# Fitting a minibinder to the strands and loops of uL18

The surface this binder covered on uL18, a protein of the bacterial large ribosomal subunit, was a stretch of β-strands and their neighboring loops. It mixed small polar side chains with an exposed phenylalanine, a histidine and several positive charges. The binder was a 75-residue helical miniprotein that faced it with its second and third helices.

Target sequence: MSQLPTTKTSTKSELRTRRHARVRSRINGTPERPRLAFSKSNRFVSAQLIDDVAGRTLVAAHGRAEKGAKKQVSLSVQAAAVGKEIAQKAKTAGIKTVVFDRAGFSYEGQVKALADAAREGGLAF

Starting binder: DEARRLRNMARMYRTMLDEYLEAVDENGKLSPEEKKDAREEIREARAKLDKYPDDPEVLRKIKNFLEILRLFINQ

Every structure and change in binding described here was computed, and none was checked by experiment. A script chose the replacements, and each candidate was built from and compared with the incumbent, the best design up to that point.

## D37P/I68F

With D37P/I68F, predicted affinity decreased sharply. The binder's D37, in helix 2, had rested against target F44, while I68, in helix 3, had fitted among target S39, K40, S41, F44 and V45. The candidate had no reliable binding position. Proline may have disrupted the helix, or phenylalanine may have crowded the site, and the starting design remained the incumbent.

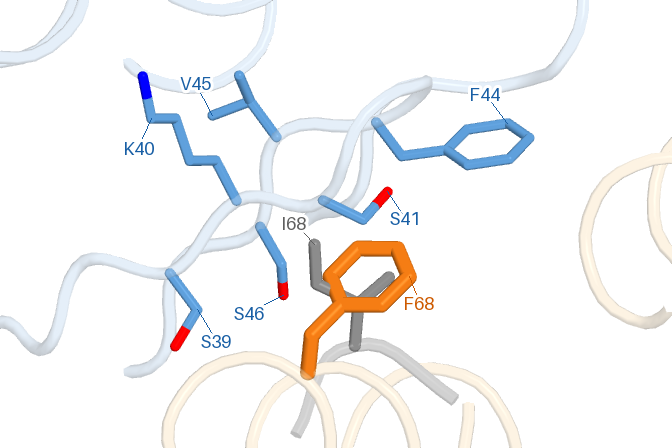
I68F near target S39, K40, S41 and F44, with the old side chain gray, the new one orange and the target's residues blue. Throughout, dashed lines are the polar contacts of just the one model drawn; the text follows the consensus of the predictions, so the two can differ.

## E41P/F65K

The E41P/F65K candidate scored far below the incumbent. In helix 2, binder E41 had hydrogen-bonded to target S41 and the backbone of N42 and R43. In helix 3, binder F65 had leaned on target S41 and F44. Proline cannot reproduce those bonds, and lysine puts a charge where a ring had been. Either could explain why no dependable complex emerged.

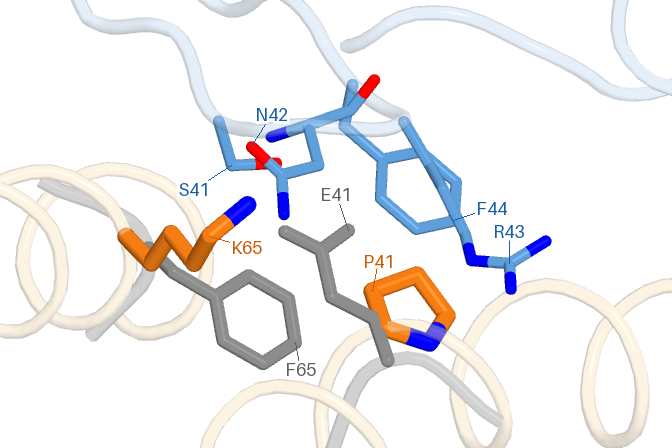
E41P/F65K overlaid on the earlier complex, beside target S41, N42, R43 and F44.

## T15G/L66P

T15G/L66P came out far behind in the prediction. Neither binder T15, in helix 1, nor L66, in helix 3, had made lasting contact with the target, yet the candidate could not be placed with confidence. Glycine and proline both tend to destabilize helices, so the damage may have been to the binder's own fold.

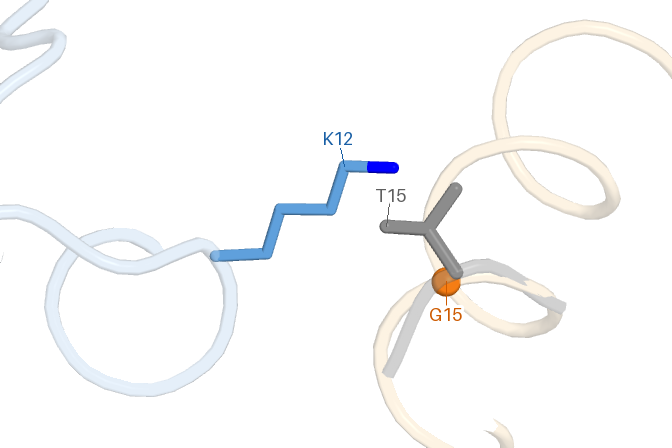
T15G overlaid on the earlier complex, with target K12.

## E67Q/I68L

Predicted affinity was much lower for E67Q/I68L, and the binding position became uncertain. Binder E67 had only grazed target S39 and Q48, whereas its helix 3 neighbor I68 had nestled against the target from S39 to V45. Leucine matches isoleucine in size but branches farther from the backbone, which might spoil a close fit. The lost negative charge could also have mattered.

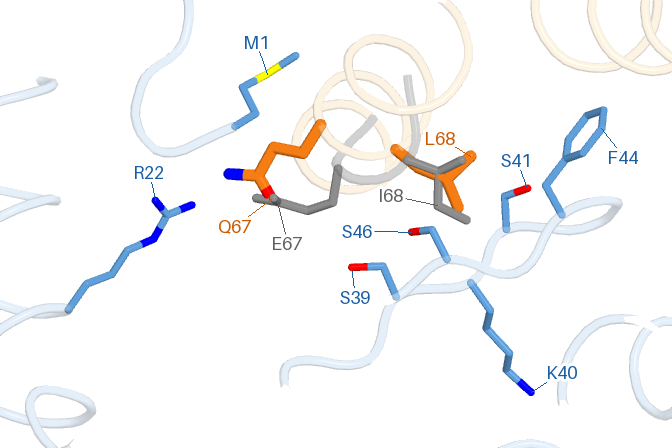
E67Q/I68L with target residues including S39, K40, S41, F44 and S46.

## K63R

K63R left predicted affinity essentially unchanged. This helix 3 position of the binder had no persistent target contact as either lysine or arginine, and the positive charge was preserved. The replacement was not carried forward.

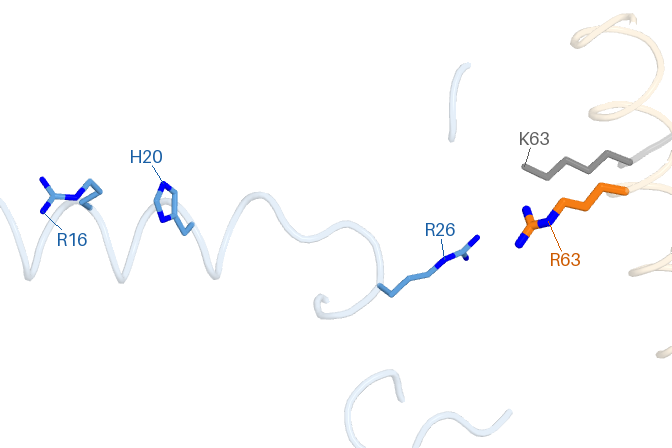
K63R with target R16, H20 and R26.

## R11L/N64D

The pair R11L/N64D scored well below the incumbent and gave no trustworthy complex. Binder R11, in helix 1, had not engaged the target consistently, and N64, in helix 3, had just brushed target S39, K40 and F105. Both replacements made the binder more negative, but such sparse contacts did not explain the result.

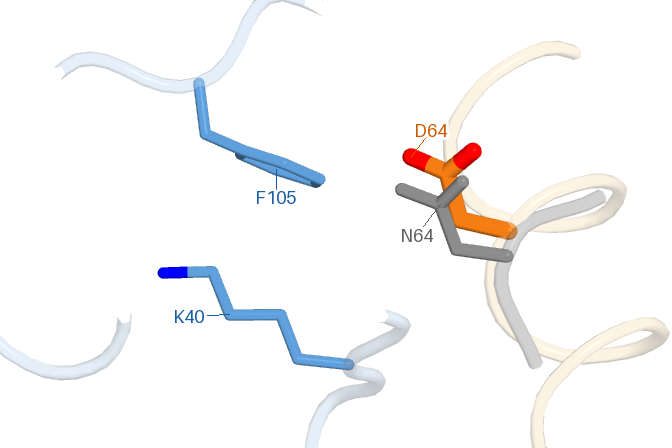
N64D overlaid on the earlier complex, near target K40 and F105.

## K36A/E44N

Predicted affinity fell steeply with K36A/E44N, both in helix 2. Binder K36 had no regular partner on the target, but E44 had formed a salt bridge with target R43. Asparagine is shorter and neutral, so losing that charge pairing was a plausible reason the candidate found no clear binding position, though K36A could have contributed.

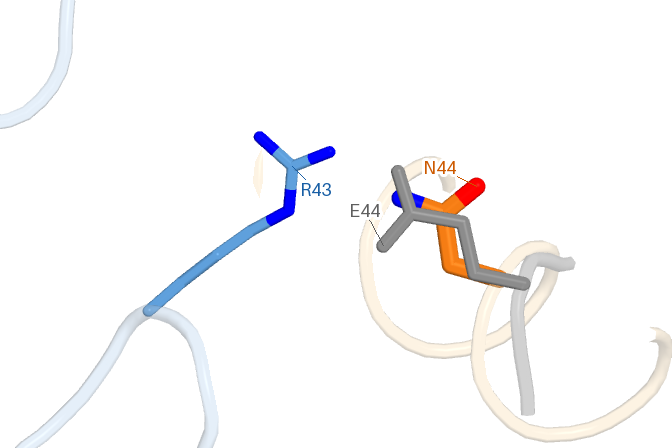
E44N overlaid on the earlier complex, beside target R43.

## E34Y/I68S

E34Y/I68S finished a long way behind in the prediction. Binder E34, in helix 2, had lain against target R64 and formed a salt bridge with it, which tyrosine cannot do. Serine at binder position 68 offered little of the nonpolar bulk that isoleucine had set beside target S41 and F44. The complex was no longer reliably modelled, and either loss might have been responsible.

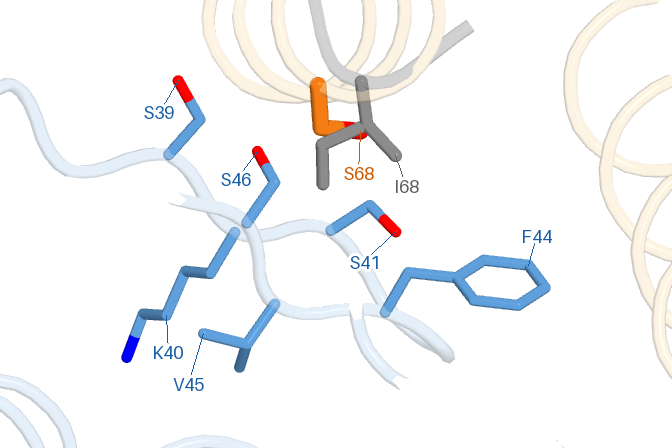
I68S overlaid on the earlier complex, among target S39, K40, S41, F44, V45 and S46.

## E44P/E67I

For E44P/E67I, predicted affinity was far lower, with no convincing placement on the target. Proline removed the carboxylate that binder E44 had paired with target R43 and probably strained helix 2. Isoleucine at binder position 67 put a hydrophobic group where glutamate had skimmed the polar target residues S39 and Q48. Their effects could not be separated.

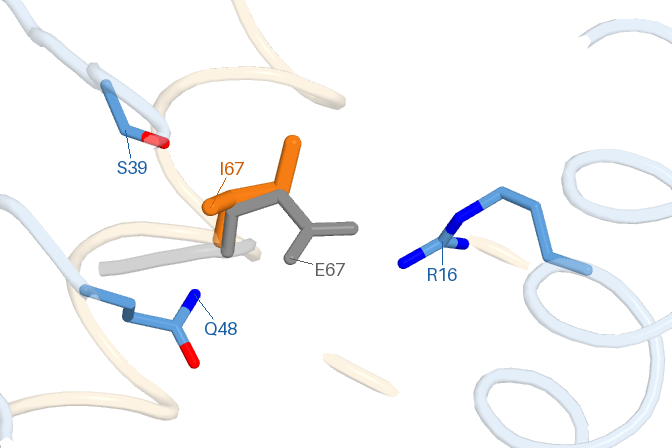
E67I overlaid on the earlier complex, with target R16, S39 and Q48.

## E41S/L71I

The candidate carrying E41S/L71I scored far below the incumbent and had no well-defined binding position. Serine was probably too short to make binder E41's hydrogen bonds to the target's S41–R43 loop. In helix 3, binder L71 had rested on target Q48, and isoleucine changed its shape while keeping it nonpolar. The first replacement was the more drastic chemically, but this pair could not establish the cause.

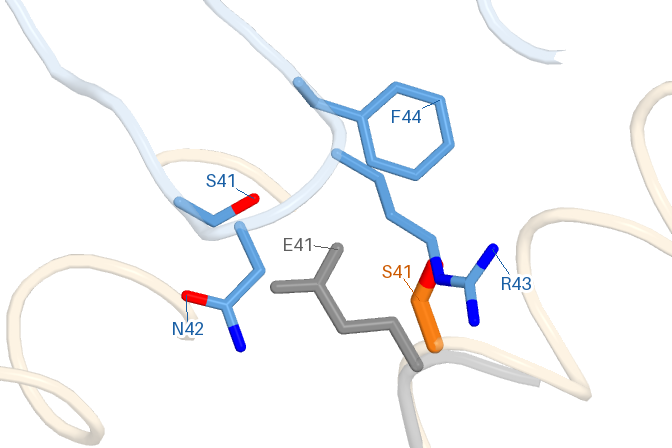
E41S overlaid on the earlier complex, facing target S41, N42, R43 and F44.

## N64D

On its own, N64D greatly decreased predicted affinity. Binder N64's light touch on target S39, K40 and F105 gave way to a complex too uncertain to interpret. This replacement was therefore enough to account for the R11L/N64D result. Aspartate might have been expected to suit a nearby lysine, and the contacts left the reason unclear. One possibility is that a charge was hard to accommodate so close to the interface.

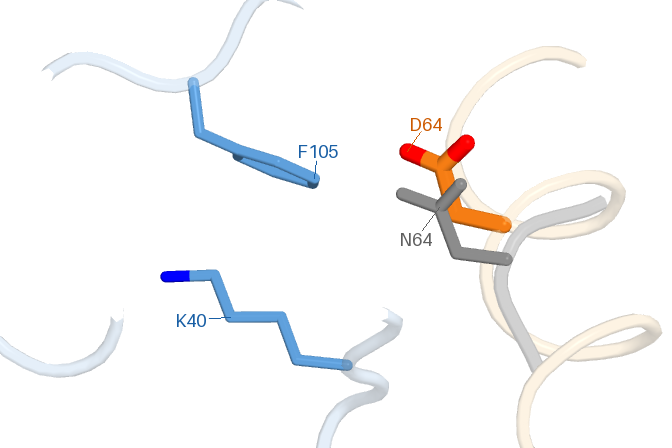
N64D overlaid on the earlier complex, with target K40 and F105.

## F72M

Predicted affinity increased greatly with F72M, which became the new incumbent. Near the end of the binder's helix 3, methionine lay against target F44 and H62, just as phenylalanine had. The differences appeared elsewhere. Binder E33 and E34 gained hydrogen bonds to the backbone of target G68 and A65, respectively, and binder I68 reached target S46. Binder R70 lost its hydrogen bond to target Q48. A flexible chain may have fitted against the two target rings better than a rigid third ring, letting the whole binder settle.

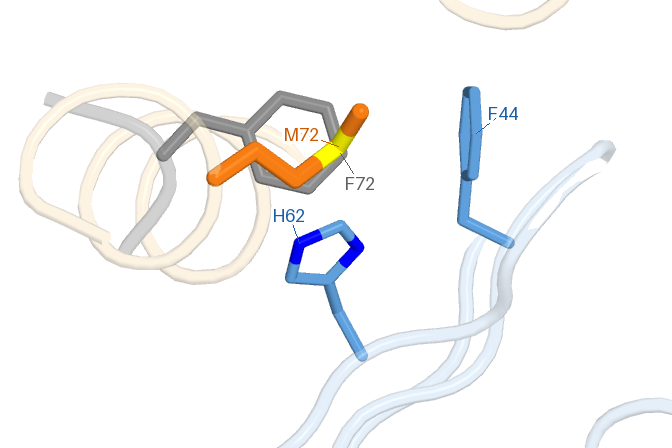
F72M beside target F44 and H62.

## E33L/N64Q

E33L/N64Q came out ahead in the prediction, and both replacements were kept. In helix 2, binder position 33 traded its hydrogen bond to the target G68 backbone for leucine contacts with target A65, A69, K70, K71 and Q72. Alanines and the hydrocarbon stems of lysines can give leucine a nonpolar resting place even on a charged loop.

Binder N64 had by then only grazed target K40, while the longer, still neutral glutamine lay against target F105. Binder D37 also met target R43, binder L71 reached target A60, and binder R70 regained its bond to target Q48. Neither replacement could be credited alone.

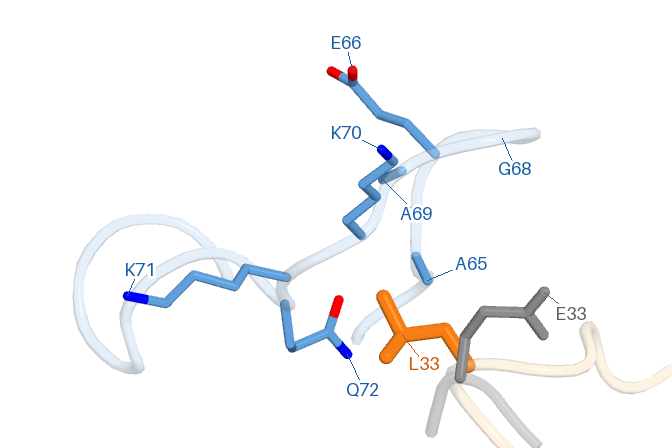
E33L with target A65, E66, G68, A69, K70, K71 and Q72.

## I68E/M72F

Predicted affinity dropped a long way with I68E/M72F, and no credible complex remained. Glutamate put a charge where binder I68 had been tucked against target S39, K40, S41, F44 and S46, probably at a high cost in shed water. M72F restored the ring that had earlier scored below methionine beside target F44 and H62. Both may have hurt, and the incumbent stayed.

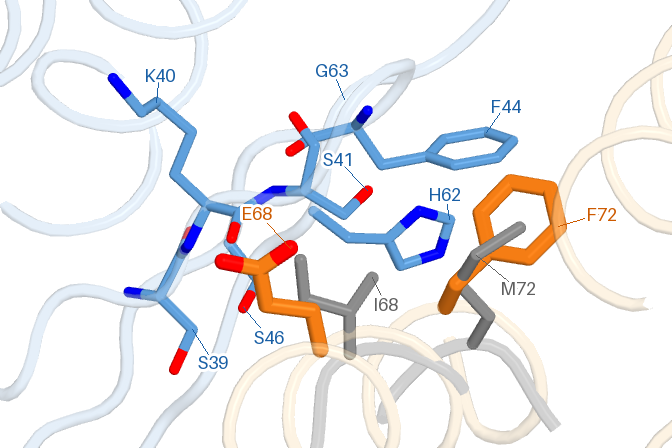
I68E/M72F overlaid on the earlier complex, with target residues including S39, S41, F44, S46 and H62.

## N27S/L71I

N27S/L71I scored above the incumbent and took its place. Binder position 27, in a loop, had no sustained target contact before or after. At binder position 71, leucine had touched target Q48 and A60, and isoleucine added S46 and H62. Binder R70 also gained a hydrogen bond to target T57, and binder Q75 settled against target A60.

Isoleucine's branch near the backbone may have suited these strands, although an indirect effect of N27S could not be excluded. The result made E41S the likelier problem in E41S/L71I, with the caveat that the surrounding design had changed.

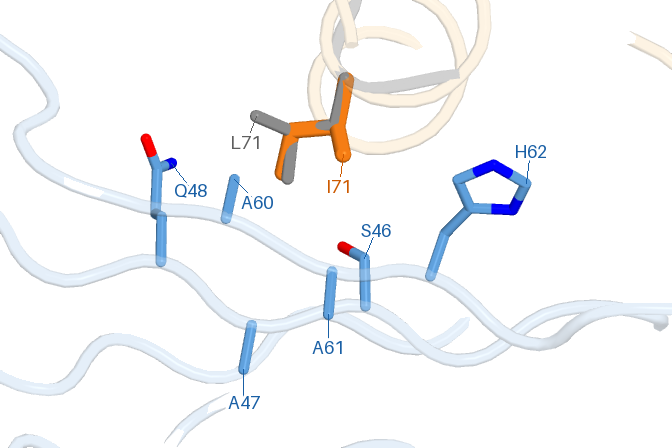
L71I with the old binder overlaid on the new complex, near target S46, Q48, A60 and H62.

## E41S/I68L

With E41S/I68L, predicted affinity was much lower, and the binder shifted on the target. Serine at binder position 41 lost glutamate's hydrogen bonds and only brushed target S41 and F44. Leucine at binder position 68 kept target S46 but lost S39, K40, S41 and F44. Binder A38 and F65 parted from target F44 and S41, respectively, and the binder K29 backbone lost its bond to target R64. Both original side chains appeared to help seat the binder, though neither was ever replaced alone.

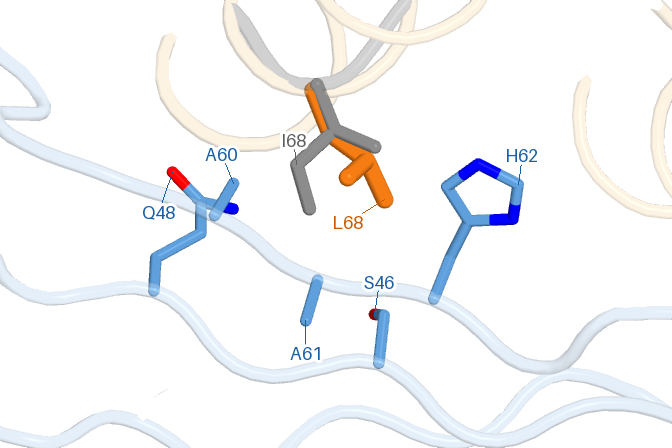
I68L with the old binder overlaid on the new complex, near target S46, Q48, A60, A61 and H62.

## What the predictions favor on uL18

The best design carried N27S/E33L/N64Q/L71I/F72M. Its predicted affinity was far higher than the starting binder's, and its interface was modelled with confidence.

Final binder: DEARRLRNMARMYRTMLDEYLEAVDESGKLSPLEKKDAREEIREARAKLDKYPDDPEVLRKIKQFLEILRIMINQ

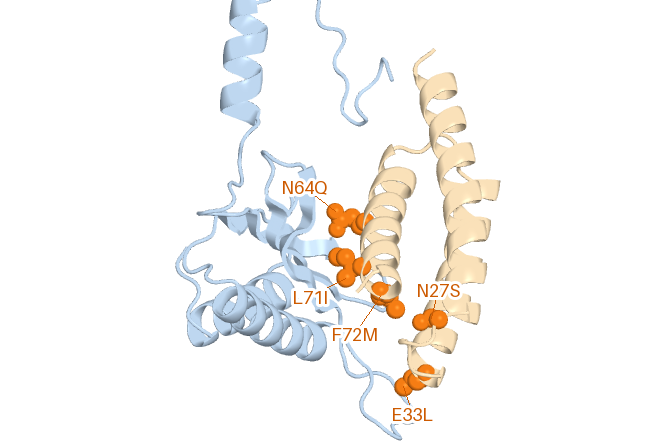
The final complex, with the target pale blue, the binder pale orange and the side chains that differ from the start shown as orange spheres.

Along the binder's helix 2, the predictions favored acidic side chains with enough reach: E41 for hydrogen bonds to the target's S41–R43 loop, E40 and E44 for salt bridges to target R43, and E34 for target R64. Binder D37 and A38 covered target F44, while nonpolar L33 lay along the target's A65–K71 loop.

Along helix 3, they favored carefully shaped nonpolar residues: binder I68 between target S39 and S46, I71 across target S46, Q48, A60 and H62, and flexible M72 against target F44 and H62. Binder F65 rested on target S41. Polar support came from neutral binder Q64, which in the final model bonded to the target K40 backbone, and from binder R70, bonded to target Q48 and T57.

The clearest things to avoid were aspartate at binder position 64 and a return to phenylalanine at 72, since single replacements isolated both preferences. Evidence from pairs also argued against helix prolines, giving up glutamate at binder positions 34, 41 or 44, and replacing binder I68, even with leucine.